Designing a nanobody against a fungal LYR protein

A tyrosine, with a ring for packing and a hydroxyl for hydrogen bonding, lies between the hydrophobic and charged stretches of a largely helical site on our target, the Complex 1 LYR protein domain-containing protein of Auriculariopsis ampla. Every structure and binding verdict here comes from computation, with no experiment behind it.

Target sequence: MPPMSGLQREVSALYRRALRMAARKDPAKRADWSTFVRYTFRTRAESVGPRDVGAIEYLMRQGRKQLELYEEESVRNCSVTSEMRAWDDAQRRRSPKDPQR

Starting nanobody: QVQLVESGGGSAQPGGSLRLSCAVSGSIFGLLYMGWFRQAPGKQRELVARIIPDPPITNYADSVKGRFTISRDNGWNTVYLQSNSLKPEDSAVYYCNVPRLPPRSDDEDNYWGQGTQVTVSS

Modelled complex:
């Protein structure tokens, strides 16, 4: 098992790769994909304890397989529910950008 | 182990509809997606539709978008393909596909059904 700091770096790398995937989608669909990525990473992070290395590693393997699917050219749209959109809008209002971060 | 049984194929007129079903038995722990693929004679098997769980994302081949709808029951025991506005080029054997990622294996378990024939009159 990699150490916890290594896992955190792997999670961050997967998240950045997912955001790049969303940015490569058709301009009309990018907002939905970005909302989907932010929502999915947040809810999966909330589903595991920070010390549950085995569960985190399994979710990472699963996430990599899913991201490979999303990166296929044939996967163009995602369905974002009103709950996902409302959640995402609320996060942007509560956590304004900080240039130092 | 997972076993898949497709049903609902048959003959249709152009513009008609068919509803394909795939009954799934066994554990779907680690499900990556449920999908429908098709293969016409002399052609490669191609994706028709996929549904990725939680939160669900559907994806469709361009050739069926707007005409076909993938769905599933709440327990993921059955996946459906509602095939409307059928065309002769939709004629193929349709296969249900259910890959999953087991907790202790490096490789996906990839399950395929036996196939169900769809024939649309030319």
């Amino acid at each position: 098992m990699p150490p916890m700091s290594g896992l955190q770096r792997e999670v961050s790398a997967l998240y950045r790769r997912a955001l790049r995937m969303a940015a490569r989608k058709d301009p009309a669909k990018r907002a939905d994909w970005s909302t989907f990525v932010r929502y999915t990473f947040r809810t999966r992070a909330e589903s595991v304890g920070p010390r549950d290395v085995g569960a985190i590693e399994y979710l990472m393997r699963q996430g990599r397989k899913q991201l490979e699917l999303y990166e296929e050219e044939s996967v163009r749209n995602c369905s974002v529910t009103s709950e996902m959109r409302a959640w995402d809008d609320a996060q942007r209002r509560r956590s304004p950008k900080d240039p130092q971060r | 182990q997972v076993q898949l049984v497709e049903s609902g194929g048959g003959s249709a007129q152009p513009g008609g509809s068919l509803r394909l079903s795939c009954a799934v038995s066994g554990s779907i722990f680690g499900l990556l997606y449920m999908g429908w693929f098709r293969q016409a004679p002399g052609k490669q098997r191609e994706l028709v539709a996929r549904i990725i769980p939680d939160p669900p994302i559907t994806n469709y081949a361009d050739s069926v978008k707007g005409r076909f709808t993938i769905s599933r029951d709440n327990g993921w025991n059955t996946v459906y393909l509602q095939s409307n506005s059928l065309k002769p080029e939709d004629s193929a054997v349709y296969y249900c596909n259910v890959p999953r990622l087991p907790p202790r294996s490096d490789d996906e378990d990839n399950y395929w059904g036996q196939g169900t024939q769809v024939t649309v009159s030319s």

Residues are numbered sequentially along each chain, without an antibody scheme. Mutations always belong to the nanobody, whose binding loops are CDR1, CDR2 and CDR3. Each candidate is made from, and compared with, the parent, meaning the best design so far.

Q: P53 in CDR2 makes no steady contact with the target. What does P53A do?

A: It is expected to reduce affinity sharply, and the candidate cannot be placed reliably on the target. The contacts offer no explanation, though proline's rigidity may help shape the loop.

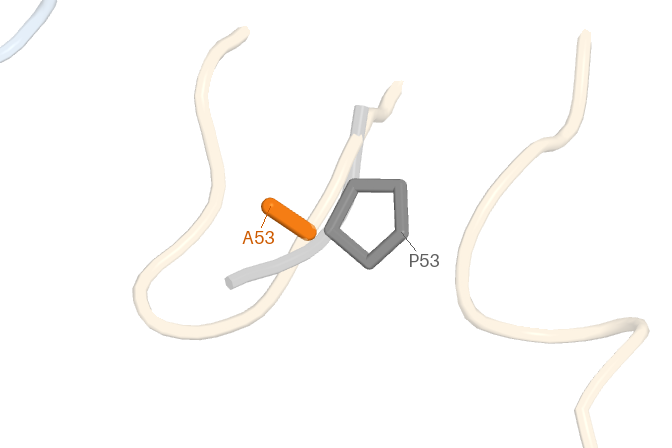
P53A overlaid on the parent's pose, with the old side chain gray and the new one orange; target residues, blue in the close-ups, are too distant to appear here. In every panel, a dashed line is a polar contact in that particular model; the text follows the consensus of the predictions, so the two can differ.

Q: In CDR1, Y33 rests on target L69. In CDR2, I57 meets target W33, F36, Y70 and C78, while P102 in CDR3 grazes target Y58 and R61. How does Y33F+I57Y+P102E fare?

A: A large reduction in affinity is expected, with no dependable binding pose. Tyrosine may be too bulky for the hydrophobic patch around position 57, but any of the mutations could be responsible.

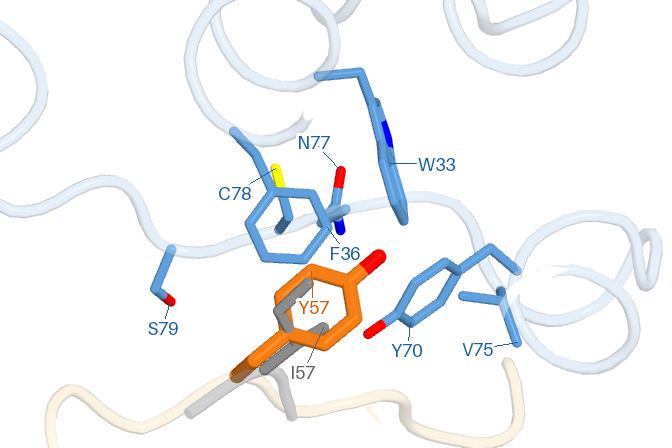
I57Y overlaid on the parent's pose, near target W33, F36, Y70 and C78.

Q: L32 in CDR1 lies against target K65. What follows from L32F?

A: This is expected to reduce affinity greatly, and the modelled complex becomes uncertain. Lysine's hydrocarbon stem offers a narrow packing surface, which may suit leucine better than a rigid ring.

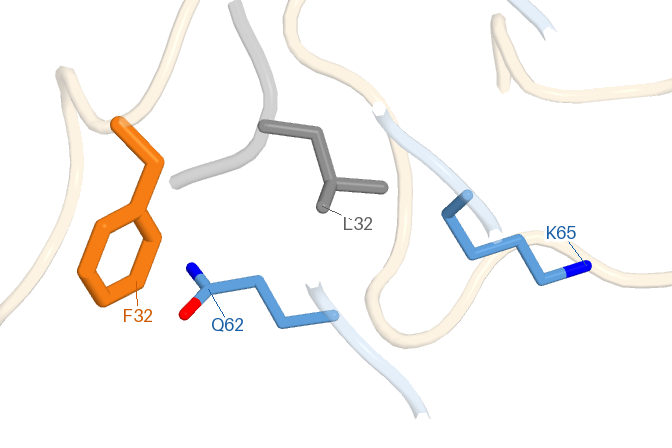
L32F overlaid on the parent's pose, beside target Q62 and K65.

Q: In CDR3, P99 has no lasting target contact, while L101 lies along target Y58, R61 and Q62 and makes a backbone hydrogen bond to that tyrosine. What about P99L+L101H?

A: The pair is expected to enhance affinity, and this candidate becomes the parent. H101 keeps leucine's contacts, and L99 stays off the target. Elsewhere, L32 reaches target Q66, I52 shifts from target Y70 to V75, and D54 gains a backbone hydrogen bond to target Y70. P55 loses target M84, and I57 loses target F36. Histidine plausibly suits its polar neighbours, but removing proline may also reshape the loop.

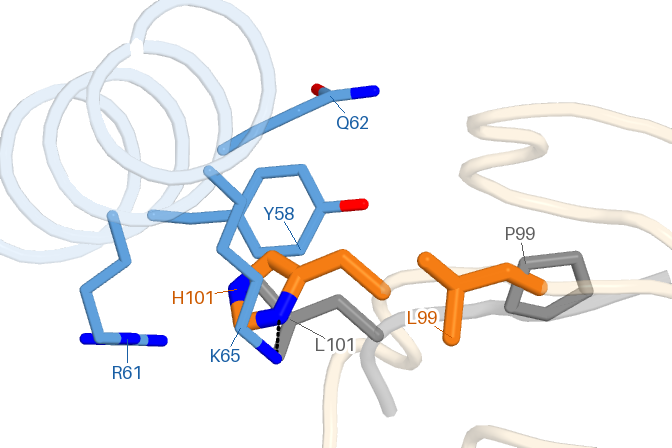
L101H and P99L with target Y58, R61, Q62 and K65.

Q: L31 in CDR1 brushes target Q62, I52 in CDR2 sits on target L69 and V75, and H101 lies along target Y58, R61 and Q62. Where does L31P+I52F+H101P lead?

A: Expected affinity falls steeply, and no clear pose emerges. The prolines may distort their loops, or phenylalanine may crowd the interface.

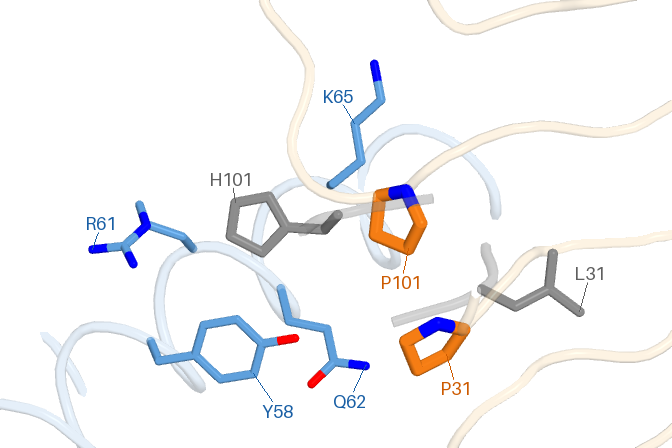
H101P and L31P with target Y58, R61, Q62 and K65.

Q: I57 now contacts target W33 and V75. What happens when I57V trims it by one carbon?

A: The mutation is expected to enhance affinity and is carried forward. V57 settles against target F36 and Y70, and I52 returns from target V75 to Y70. Backbone hydrogen bonds form from L31 to target Q62 and from P53 to target Q66, while L32 loses target Q66 and D54 loses its bond to target Y70. The smaller side chain probably lets CDR2 seat more comfortably.

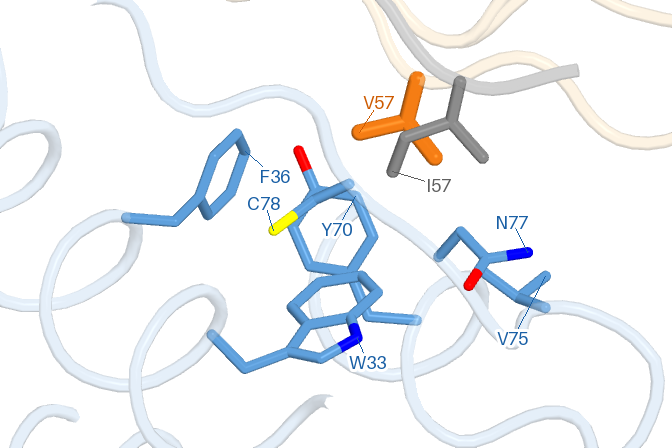
I57V among target W33, F36, Y70 and V75.

Q: Target K65 receives both packing from L32 and a backbone hydrogen bond from D106 in CDR3. How does L32F+D106M compare?

A: It is expected to reduce affinity markedly, leaving the nanobody's placement unresolved. L32F did likewise alone, so it is the likelier cause, although D106M may contribute.

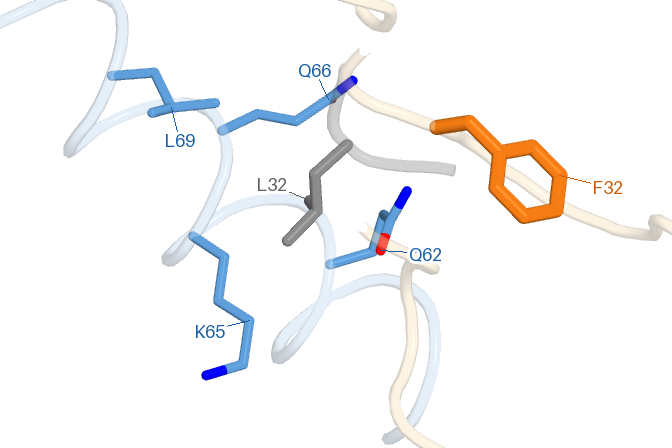
L32F overlaid on the parent's pose, near target Q62, K65, Q66 and L69.

Q: R104 in CDR3 only skims target R61. What does R104Y bring?

A: A large reduction in affinity is predicted, without a trustworthy pose. So faint a contact does not explain the result.

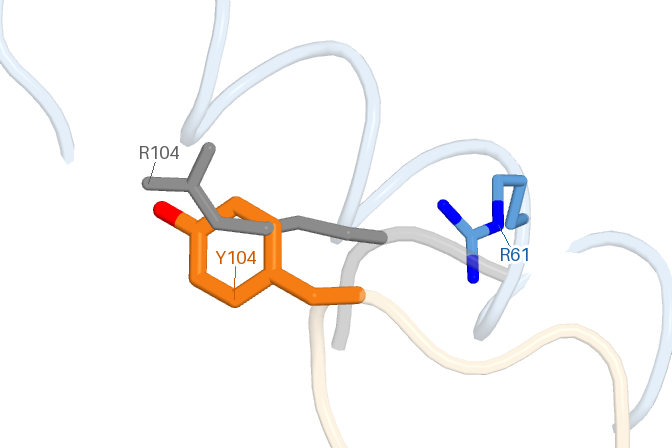
R104Y beside target R61.

Q: G30 in CDR1 grazes target Y58 and Q62, L31 has a backbone hydrogen bond to target Q62, and E108 in CDR3 forms a salt bridge with target K65 near the like-charged target E68. What comes of G30Y+L31T+E108Y?

A: Together they are expected to reduce affinity severely, and no reliable complex is found. Tyrosine cannot keep the salt bridge, and replacing glycine may strain CDR1, but these effects cannot be separated.

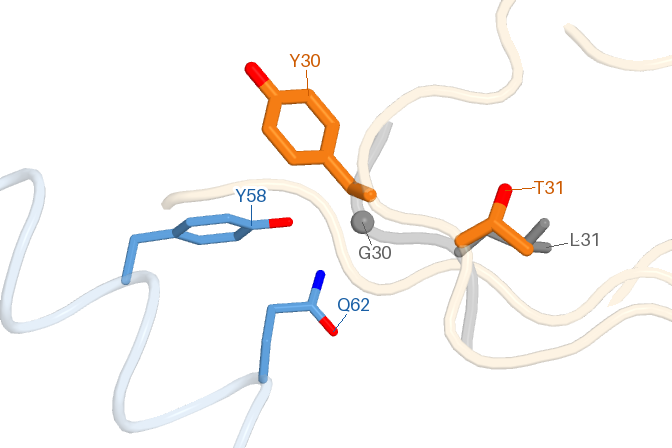
G30Y and L31T with target Y58 and Q62.

Q: D54 in CDR2 makes a backbone hydrogen bond to target R44. H101 touches target Y58, R61, Q62 and K65, hydrogen bonding with the glutamine. What is the effect of D54L+H101L?

A: Predicted affinity is much reduced, and the pose is uncertain. Leucine cannot offer histidine's side-chain hydrogen bonding, and aspartate may have supported the CDR2 turn.

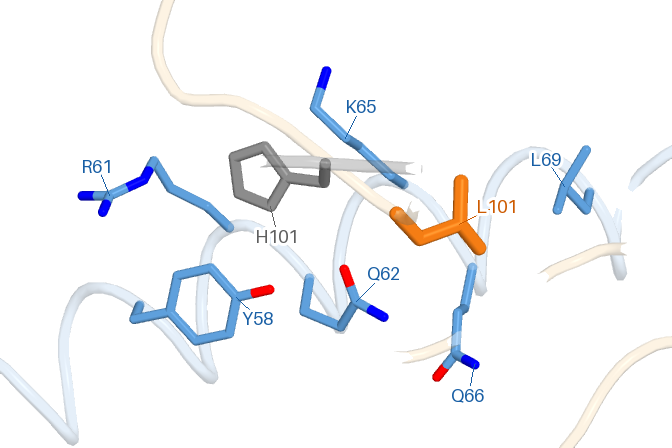
H101L overlaid on the parent's pose, near target Y58, R61, Q62 and K65.

Q: In this parent, P53 has a backbone hydrogen bond to target Q66. How does P53A behave here?

A: It is expected to reduce affinity, though less drastically than before. A53 keeps the bond, but L31 and H101 lose their hydrogen bonds to target Q62, and H101 leaves target Y58. A change in CDR2 seems to spread to the other loops.

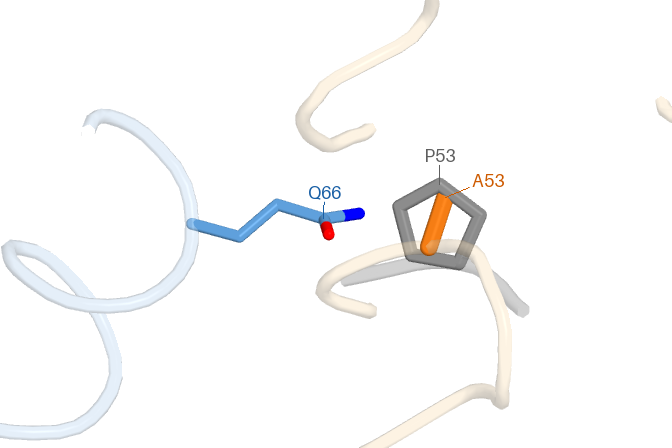
P53A beside target Q66.

Q: I52 nestles against target L69 and Y70, and R104 lightly touches target R61. What about I52W+R104F?

A: The candidate is expected to have far lower affinity and lacks a convincing pose. Tryptophan may overfill isoleucine's space, although an aromatic residue at 104 was already unfavourable alone.

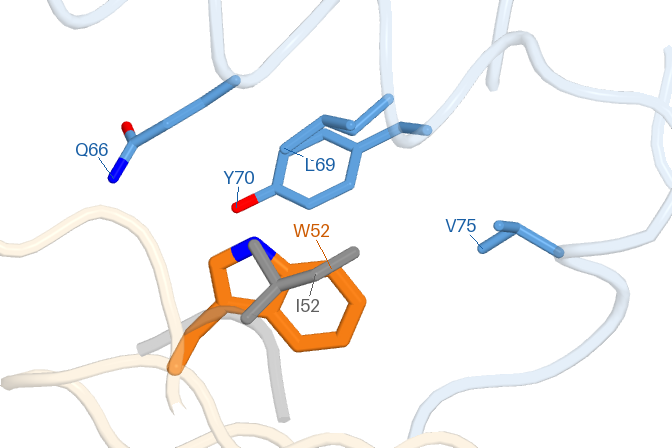
I52W with target Q66, L69, Y70 and V75.

Q: L31 bonds to target Q62 through its backbone. Does L31Q make a difference?

A: Yes, it is expected to reduce affinity strongly, with no settled pose. Glutamine has the same backbone atoms, so that contact does not account for the loss.

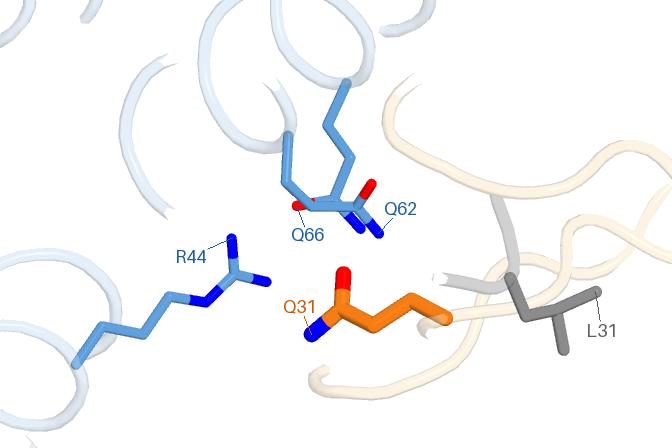
L31Q overlaid on the parent's pose, near target R44, Q62 and Q66.

Q: L32 still leans on target K65. What happens with its isomer, in L32I?

A: Expected affinity drops substantially. I32 still meets the lysine, but hydrogen bonds disappear from P53 to target Q66, H101 to target Q62 and D106 to target K65. Branching nearer the backbone may nudge the surrounding loops out of position.

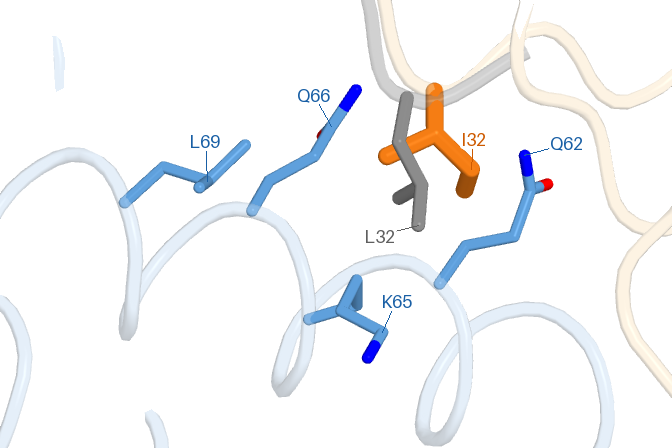
L32I with target Q62, K65, Q66 and L69.

Q: H101 spans target Y58, R61, Q62 and K65, with a hydrogen bond to the glutamine. What does H101L do alone?

A: Restoring leucine is expected to reduce affinity greatly. L101 contacts target Y58, R61 and Q62, with a backbone bond to the tyrosine, but the bond to the glutamine goes. So do the backbone bonds of L31, P53 and D106. This suggests that histidine's polar ring helps align the nanobody on this helix.

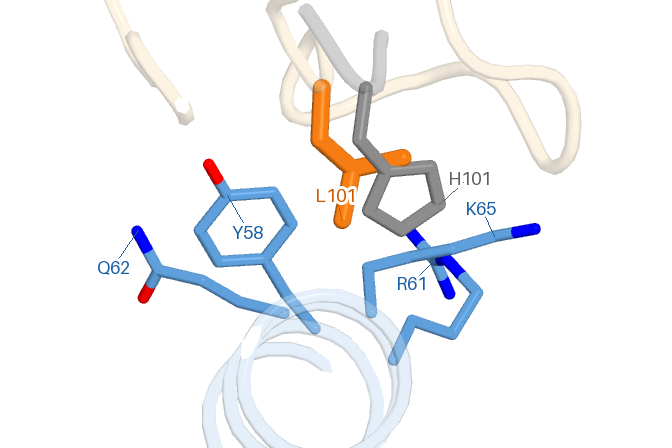
H101L with target Y58, R61, Q62 and K65.

Q: P53 bonds through its backbone to target Q66, the nanobody's T58 in CDR2 has no stable contact, and R104 grazes target R61. How does P53A+T58L+R104Y turn out?

A: It is expected to enhance affinity, and all three mutations enter the parent. A53 keeps the backbone bond, L58 brushes target N77, and Y104 has no steady partner. Nearby, N59 gains a hydrogen bond to target S74. L31 and H101 lose their bonds to target Q62, and H101 loses its packing against target Y58. Since P53A and R104Y were each unfavourable alone, T58L may compensate by repositioning N59, or the benefit may need the whole combination.

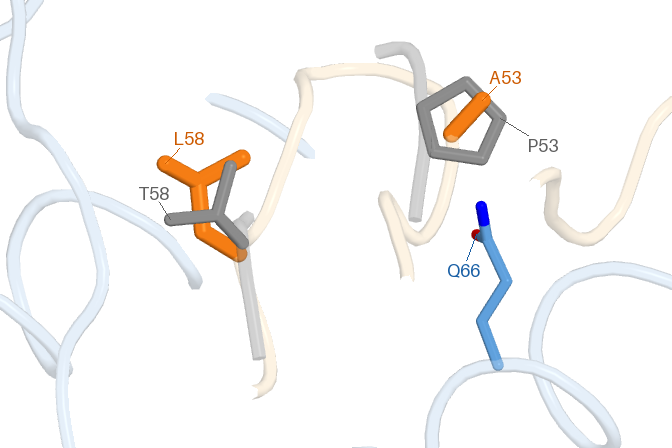
P53A and T58L with target Q66.

Q: L32 contacts target K65, and P55 in CDR2 fits against target F36, T40 and M84. What results from L32Y+P55L?

A: A steep reduction in affinity is expected, and the binding geometry is unclear. A ring at 32 again looks unsuitable, though losing proline's compact fit could also matter.

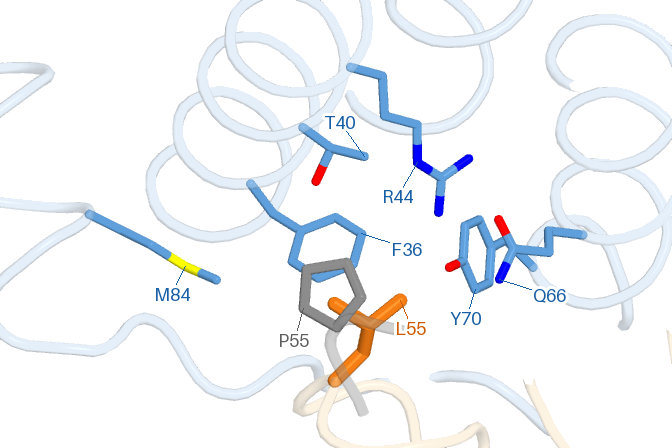
P55L overlaid on the parent's pose, near target F36, T40, R44 and M84.

Q: F29 in CDR1 now only just reaches target Y58. What does F29L change?

A: It is expected to enhance affinity and is kept. L29 has no steady target contact, but target R61 gains hydrogen bonds from H101's side chain and backbone and from P102's backbone. The benefit appears indirect, perhaps because a smaller residue gives CDR3 room to settle.

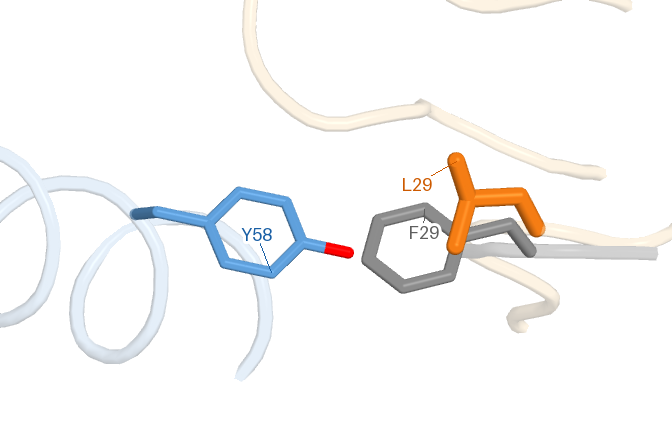
F29L with target Y58.

The best design overall carries F29L+P53A+I57V+T58L+P99L+L101H+R104Y. Its interface is modelled with confidence, and its expected affinity is far above that of the starting nanobody.

Final sequence: QVQLVESGGGSAQPGGSLRLSCAVSGSILGLLYMGWFRQAPGKQRELVARIIADPPVLNYADSVKGRFTISRDNGWNTVYLQSNSLKPEDSAVYYCNVLRHPPYSDDEDNYWGQGTQVTVSS

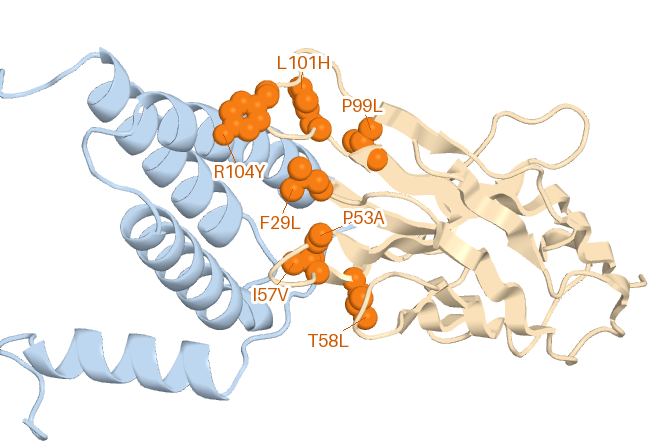
The final complex, with the target pale blue, the nanobody pale orange and its mutated side chains as orange spheres.

For this target, the predictions favour compact hydrophobic side chains in CDR2: I52 against target L69 and Y70, P55 against target F36 and M84, and V57 against target F36 and Y70. In CDR1 they favour leucine at 32 against target K65, with Y33 resting on target L69. In CDR3 they prefer histidine to leucine at 101, where it joins the backbones of P102 and S105 in hydrogen bonding to target R61.

Around these contacts, the modelled interface has N59 bonding to target S74 and salt bridges from R50 to target E72, framework D62 to target R76 and E108 to target K65, although none is tested alone.

The predictions disfavour rings or isoleucine at 32 and glutamine at 31. Aromatic residues at 52 and 57 also look risky, but appear only alongside other mutations. P53A and R104Y are favoured only in combination with each other and T58L, so a mutation is best judged in the design that will carry it.